Review of a minibinder against mitochondrial ribosomal protein L33

The binder covered a surface made mostly of β-strands on the mitochondrial 39S ribosomal protein L33 from Platyhelminthes. Aliphatic and aromatic side chains lay there alongside lysines and backbone groups available for hydrogen bonding.

Target sequence: MSSPASSRGLVKIVLVLMESLSGSGHCIHGFRCKTQTTPKEVIAFDPLIQQNVIYREKKKIKTLHKTH

Starting minibinder, 83 residues: SSPEEEREILRLFEMAQDIYLILVANGARENPPLEFDSLEDFYRWAASLAIKYLGNPELIPISPADRRAIEARMAYLDSVFSQ

Co-folded model of the target and the binder:
Amino acid sequence: MSSPASSRGLVKIVLVLMESLSGSGHCIHGFRCKTQTTPKEVIAFDPLIQQNVIYREKKKIKTLHKTH
Amino acid sequence: SSPEEEREILRLFEMAQDIYLILVANGARENPPLEFDSLEDFYRWAASLAIKYLGNPELIPISPADRRAIEARMAYLDSVFSQ
């Protein structure tokens, strides 16, 4: 029997905007656990340069705010 | 919670996120929710996307290597959140 409880069931995960470190300006949606204290980085495909590159968390997409 | 528990949570989270990111890298386009209240809910959402795209290969091309990567993560996470 599994133990589904617990801290695994209580973790909140939020949407973030991630930017390619290639300099292309491409952004993707990613996610972050609220327990993380450092910027999130992942390897993902950048279609503007056709390569897998590092993406870094740019900002949380937490609320419905006016966008520019 | 302990440091070990936090590392395990992050490991599981990263596995679930990899499922989503591999799909997006292969052309999947989804409107993700702003947040999830639990890791299991996040996994179930990512897994539902995987089932959709792996089960309907005409939607986007997914390489055999990426298919295996997604399936391996789902098998492991299913065992974690099931039974």
């Amino acid at each position: 029997m599994s133990s589904p409880a617990s801290s695994r069931g209580l973790v909140k995960i939020v949407l973030v905007l991630m930017e390619s470190l290639s300099g292309s300006g491409h952004c993707i949606h990613g996610f972050r656990c609220k327990t993380q204290t450092t910027p999130k980085e992942v390897i993902a495909f950048d279609p503007l340069i056709q390569q897998n590159v590092i993406y870094r968390e740019k900002k949380k997409i937490k609320t419905l705010h006016k966008t520019h | 919670s302990s440091p070990e528990e936090e590392r395990e949570i992050l490991r599981l989270f990263e596995m679930a996120q990899d499922i989503y990111l591999i799909l997006v890298a292969n052309g999947a386009r989804e409107n993700p929710p702003l947040e999830f209240d639990s890791l299991e809910d996040f996994y179930r959402w990512a897994a539902s996307l995987a089932i959709k795209y792996l089960g309907n290969p005409e939607l986007i091309p997914i390489s055999p290597a990426d298919r295996r990567a997604i399936e391996a993560r789902m098998a492991y996470l299913d065992s974690v959140f099931s039974q």

At the start, binder helix 1 lay against target Val11, Ile13, Phe31 through Cys33, Gln36, Lys40 and Val42. The binder loop that followed ran along target Val11 through Leu15, bonding backbone to backbone, and helix 2 met target Ile13 and Phe31. All structures and outcomes here were computed predictions, with none measured in a laboratory. Each step made one substitution in the running best, which was initially the starting design.

1. Val24 to Ile enlarged a residue in binder helix 1 that had no consistent contact with the target. The short version was likely better binding, and the substitution was carried forward. Ile24 had no consistent contact either, but binder Tyr20 gained a hydrogen bond to the backbone of target His29. The extra carbon may have acted indirectly, adjusting how the helix sat.

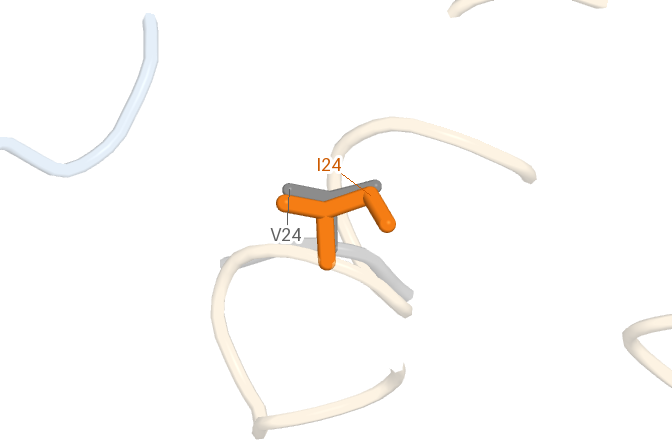
Val24 to Ile, with the old side chain gray and the new one orange; target residues, blue in close-ups, were too distant to be drawn. Each close-up shows one of several predicted models, with close polar atoms joined by dashes; the text follows the consensus of the predictions, so the two can differ.

2. Ile9 to Ser replaced a helix 1 side chain that rested on target Val11. The prediction was that this could render the binder far less potent than the running best. No reliable placement on the target emerged. Small, polar serine probably could not replace the hydrophobic cover that isoleucine gave the valine.

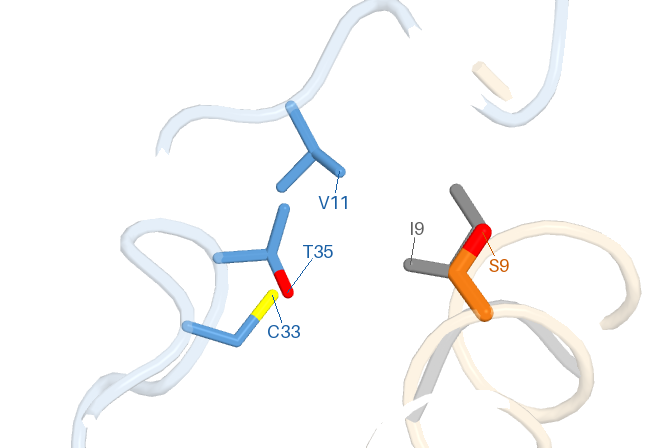
Ile9 to Ser, overlaid on the earlier pose, with target Val11, Cys33 and Thr35.

3. Glu14 to Asp shortened an acidic helix 1 residue that, in the running best, only grazed target Lys40. This variant's binding was predicted to be stronger, and it became the running best, carrying both Ile24 and Asp14. Asp14 formed a salt bridge with Lys40, as Glu14 had in the starting design. Binder Gln17 also settled against target Phe31, while binder Leu10 left target Gln36. The shorter, less flexible side chain may have held its charge more steadily beside the lysine.

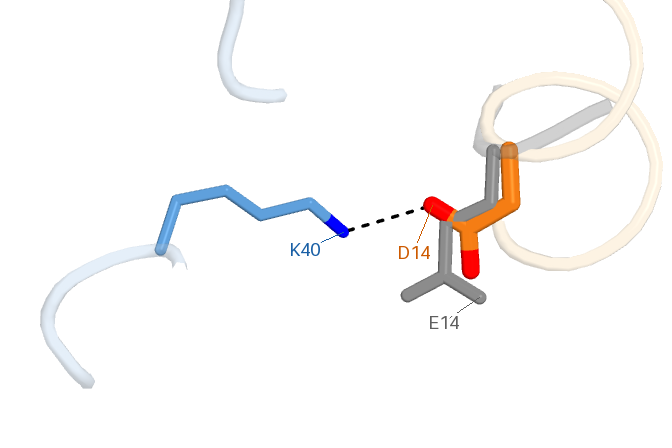
Glu14 to Asp, with target Lys40.

4. Asp37 to Ser removed a charge in the binder loop that had paired with target Lys12. The substitution was expected to leave binding about as it was, and it was not kept. Ser37 only brushed target Arg8, Gly9 and Val11. The lost salt bridge apparently contributed little overall, as is common where water competes for the charges.

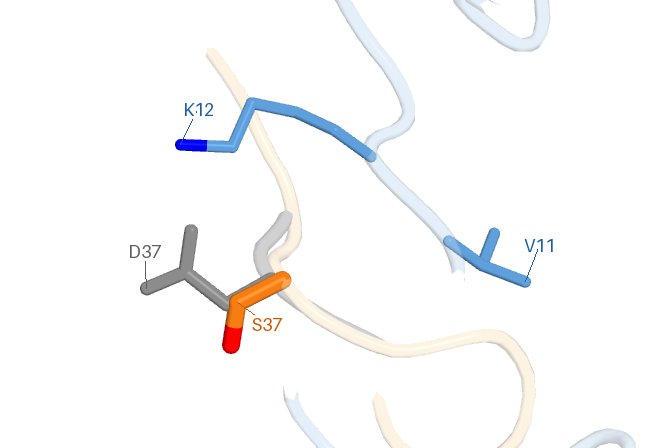
Asp37 to Ser, with target Val11 and Lys12.

5. Leu34 to His changed a loop residue whose backbone was hydrogen bonded to that of target Leu15. Calculations indicated that this strongly disfavored complex formation compared with the running best. His34 lay against target Lys62, and the backbone bond was gone. Histidine has the same backbone groups, so leucine's side chain may have helped position the loop for pairing.

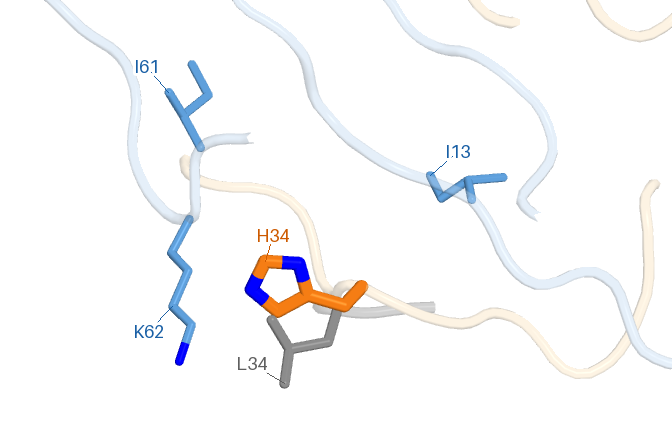
Leu34 to His, with the old binder overlaid on the new pose beside target Ile13, Ile61 and Lys62.

6. Phe36 to Trp enlarged a loop residue that lay on target Ile13 and Phe31 and shared a backbone hydrogen bond with Ile13. In brief, the forecast was much worse binding. Trp36 kept those contacts, but binder Tyr20 lost its bond to target His29, and binder Ala25 came off target Phe45. Making room for the indole may have disturbed the seating of helix 1.

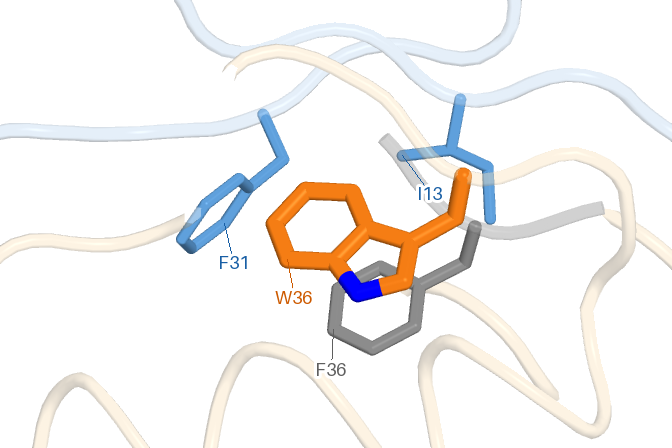
Phe36 to Trp, with target Ile13 and Phe31.

7. Phe13 to Ala removed a ring in helix 1 that spanned target Ile13, Phe31, Arg32 and Cys33. As modelled, this could make the binder less potent than the running best. Ala13 scarcely reached target Ile13 and Cys33, and the bond from binder Tyr20 to target His29 disappeared. A methyl group presumably left much of this patch uncovered.

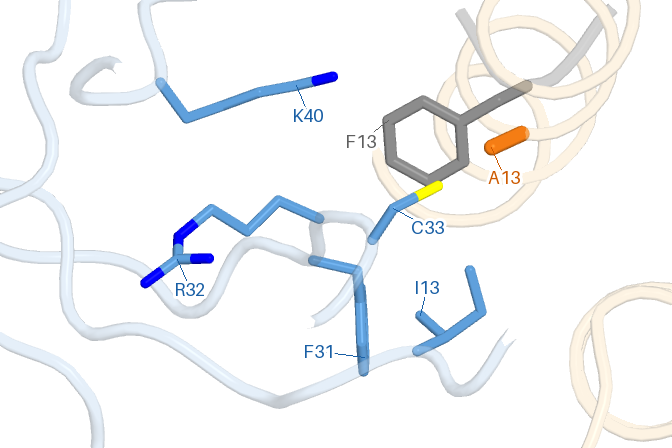
Phe13 to Ala, with target Ile13, Phe31, Arg32, Cys33 and Lys40.

8. Pro32 to Arg replaced a loop residue nestled against target Leu15, His29 and Phe31. The variant's computed binding was far weaker than that of the running best. Its position on the target was too uncertain to assign contacts. Proline probably offered both a compact nonpolar surface and a restrained backbone, neither of which a long, charged arginine would supply.

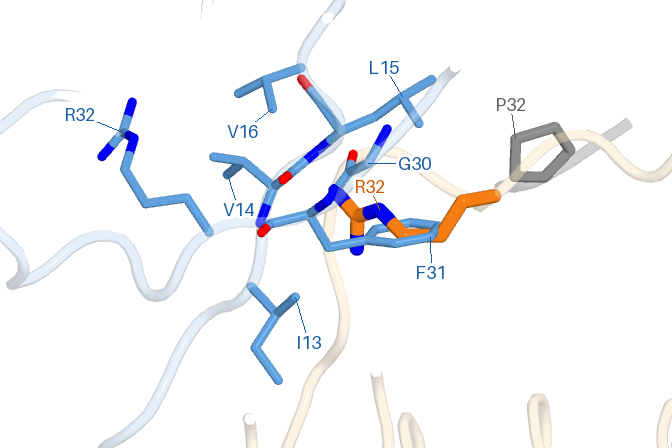
Pro32 to Arg, overlaid on the earlier pose, with target residues including Leu15, Gly30 and Phe31.

9. Asp18 to Thr altered a helix 1 residue with no regular partner on the target. It was expected to weaken binding greatly. Thr18 found no partner either, yet the binder shifted, separating its Ile9 from target Val11 and its Pro32 from target His29. Contacts at position 18 did not explain the result.

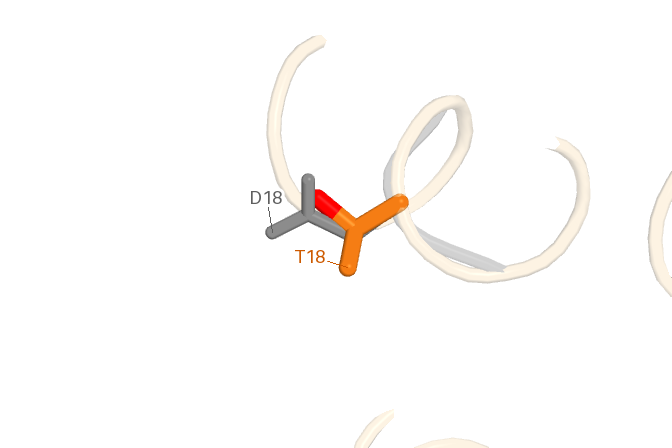
Asp18 to Thr, with the old binder overlaid on the new pose and no target residue near enough to draw.

10. Leu39 to Phe put a ring at a helix 2 position that lightly touched target Val11 and Ile13. The calculations indicated that this heavily disfavored association, and they gave no dependable bound arrangement. The larger, stiffer side chain may have crowded either the interface or the binder's own core.

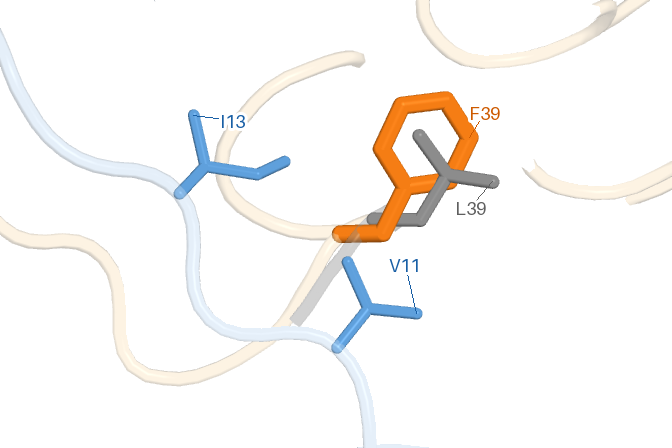
Leu39 to Phe, overlaid on the earlier pose, with target Val11 and Ile13.

11. Leu10 to Ile moved the branch point of a helix 1 side chain that leaned on target Cys33. The short version was likely no change in binding, so Leu10 stayed. Ile10 only skimmed target Lys40, while binder Leu34 gained contact with target Thr63. Either leucine's contact with Cys33 mattered little or the new contact offset its loss.

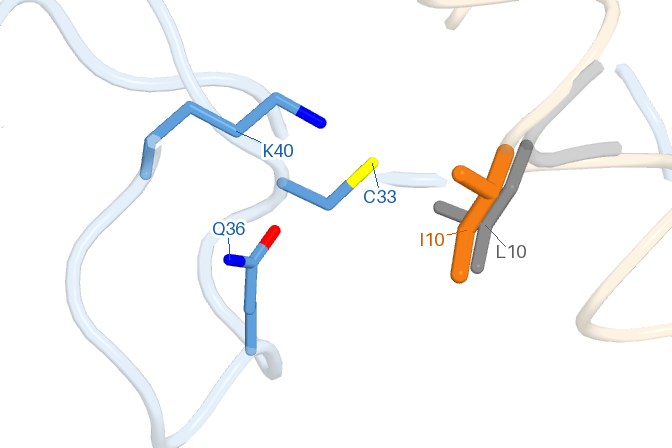
Leu10 to Ile, with target Cys33, Gln36 and Lys40.

12. Asp14 to Tyr exchanged the binder's salt bridge partner for target Lys40 for a neutral aromatic residue. The modelling suggested that this could leave the binder much less potent than the running best. No trustworthy pose was obtained. Loss of the complementary charge was a plausible cause, perhaps compounded by the bulk of the ring.

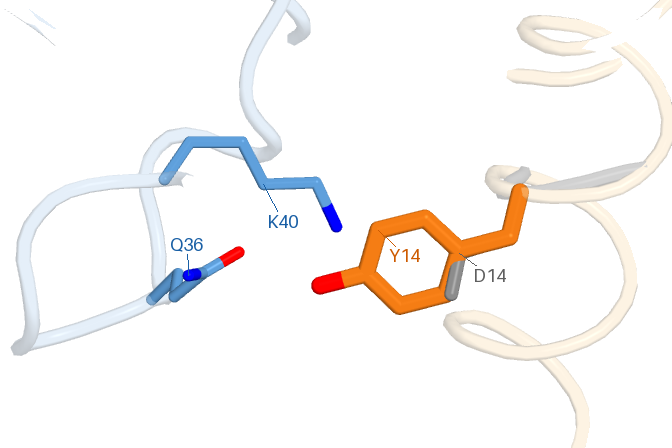
Asp14 to Tyr, overlaid on the earlier pose, with target Gln36 and Lys40.

13. Leu21 to Met placed an unbranched side chain where helix 1 met target Val42. For this variant, predicted binding was weaker than that of the running best. Met21 kept that contact and also reached target Ile28, and binder Leu10 regained target Gln36. These additions did not account for the decline, although methionine's flexibility may have made it costlier to hold in place.

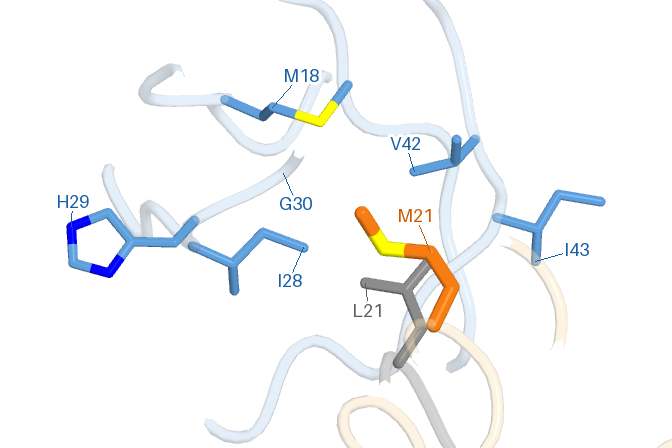
Leu21 to Met, with target residues including Ile28 and Val42.

14. Asp14 to Arg reversed the charge of the helix 1 residue paired with target Lys40. It was expected to weaken binding sharply. Arg14 made no lasting target contact, and binder Gln17 no longer packed against target Phe31. Repulsion from the lysine was plausible, and the glutamate, aspartate, tyrosine and arginine variants together suggested a preference for a short acid.

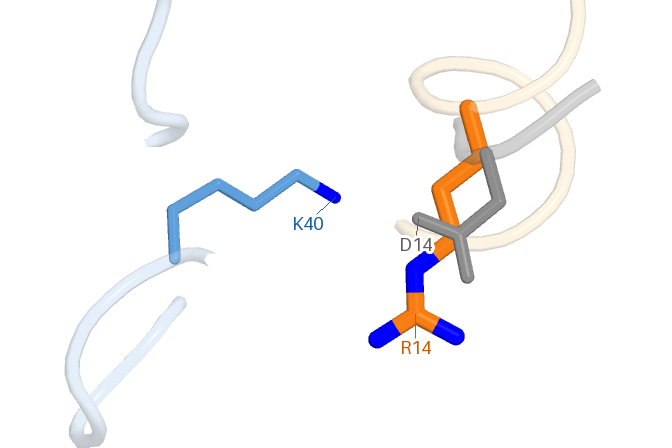
Asp14 to Arg, with target Lys40.

15. Phe42 to Met took a ring from helix 2 that sat against target Ile13 and Phe31. By calculation, this disfavored complex formation. Met42 still touched both residues. Elsewhere, binder Leu34 and Leu39 picked up target Thr63 and Ile13, respectively, while binder Ile9 and Leu10 lost target Val11 and Cys33. The flexible chain may have supported the surrounding packing less well than the flat ring.

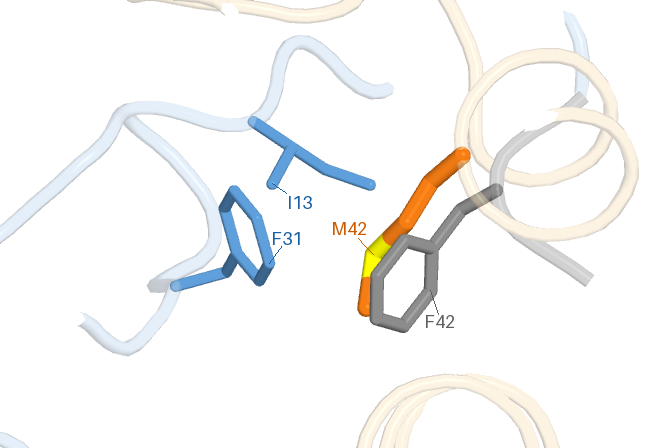
Phe42 to Met, with target Ile13 and Phe31.

16. Ala25 to Ile added bulk where helix 1 rested on target Phe45. In short, the prediction was worse binding than the running best. Ile25 met target Ala44 instead, the binder moved, and its Leu10 touched target Gln36 again. There was probably too little room for a branched side chain in the previous orientation.

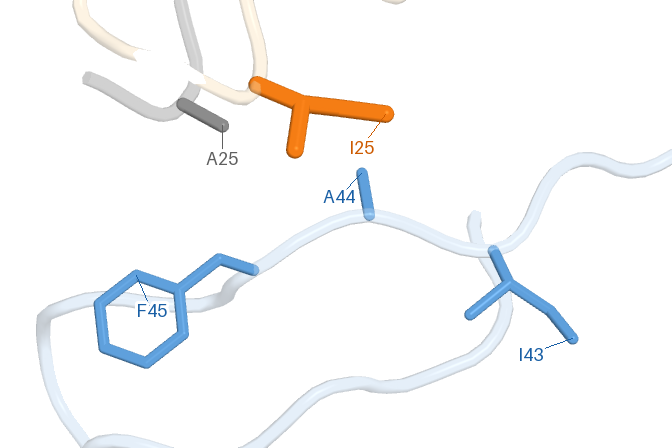
Ala25 to Ile, with target Ile43, Ala44 and Phe45.

17. Phe42 to Tyr added a hydroxyl to the helix 2 ring that contacted target Ile13 and Phe31. According to the prediction, this could render the binder far less potent. The variant could not be placed on the target with confidence. The hydroxyl may have been forced into tight, nonpolar surroundings without a hydrogen bond partner.

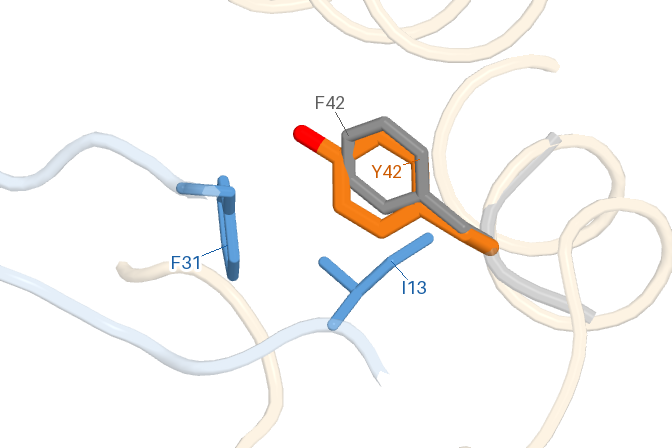
Phe42 to Tyr, overlaid on the earlier pose, with target Ile13 and Phe31.

18. Ala25 to Gly removed the helix 1 methyl group that lay against target Phe45. This variant's modelled binding was far stronger than that of the running best, and Gly25 was carried forward. It only just touched Phe45, and the contacts alone did not explain the gain. Glycine usually costs helix stability, but the order of glycine, then alanine, then isoleucine suggested that less bulk let the helix sit more comfortably against the target.

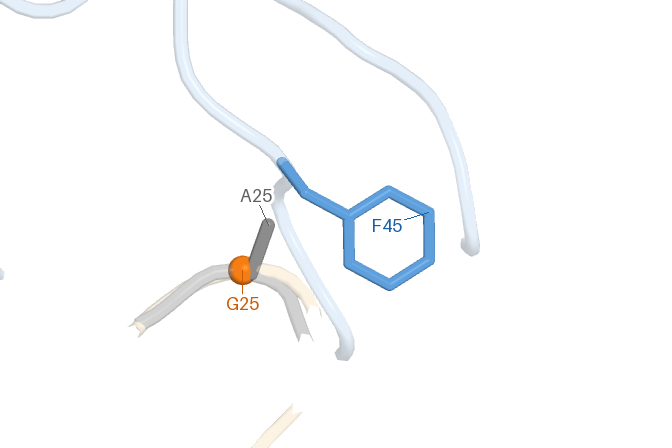
Ala25 to Gly, with target Phe45.

19. Phe42 to Trp enlarged the helix 2 ring facing target Ile13 and Phe31. It was expected to weaken binding greatly relative to the new running best, and it was not kept. Trp42 retained both contacts, but the pose changed and binder Pro32 lost target His29. Taken with methionine and tyrosine, this suggested a space closely matched to phenylalanine in size, shape and polarity.

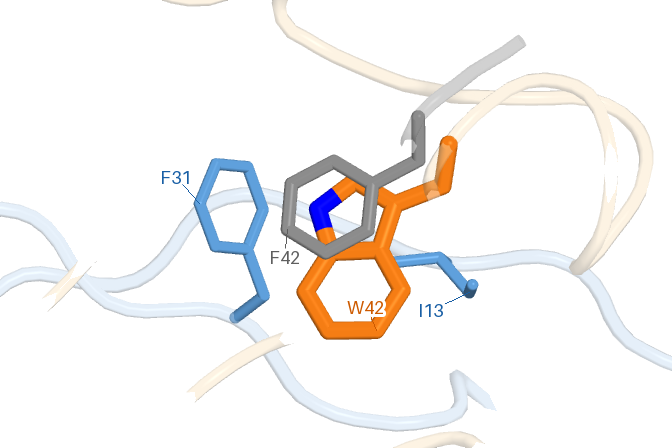
Phe42 to Trp, with target Ile13 and Phe31.

The best design overall came from step 18 and combined Glu14 to Asp, Val24 to Ile and Ala25 to Gly. It ranked far above the start in predicted binding, and its interface was modelled with confidence.

Final sequence: SSPEEEREILRLFDMAQDIYLILIGNGARENPPLEFDSLEDFYRWAASLAIKYLGNPELIPISPADRRAIEARMAYLDSVFSQ

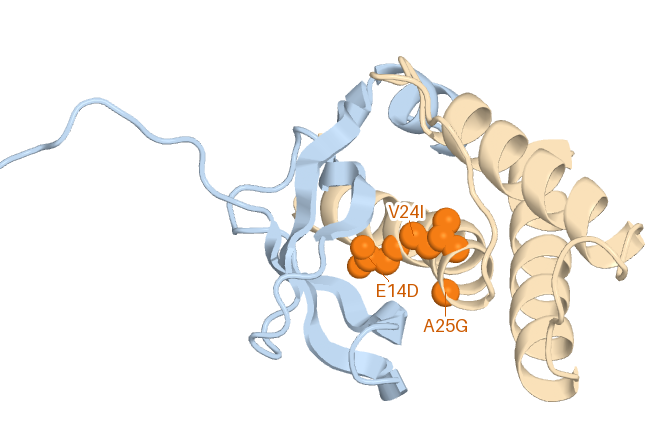
The whole final complex, with the target pale blue, the binder pale orange and the side chains that differ from the start as orange spheres.

The predictions favored a binder that covered target Ile13 and Phe31 with closely fitted nonpolar groups. Binder Phe13, Phe36 and Phe42 contacted both, and each outperformed every replacement tried. Around them, the preferred binder residues were hydrophobic Ile9 against target Val11, branched Leu21 against target Val42, and compact Pro32 against target Leu15, His29 and Phe31. Binder Leu34, Phe36 and Ser38 supplied backbone pairing with target Leu15, Ile13 and Val11. Binder Gln17, Tyr20 and Trp45 also covered target Phe31, although they were never varied.

Charge mattered unevenly in the predictions. They favored a short acid at binder position 14, opposite target Lys40, whereas the acid at binder position 37 could give way to serine with little effect. Binder position 10 similarly tolerated isoleucine. They also favored isoleucine over valine at binder position 24, and minimal bulk at position 25, beside target Phe45.

The changes to avoid in the binder, on the same computed evidence, were added bulk at positions 25, 36, 39 and 42, small side chains at 9 and 13, methionine at 21 and 42, arginine at 32, histidine at 34, and loss of the acid at 14. The predictions also favored keeping Asp18 over threonine, even though neither had a consistent contact with the target.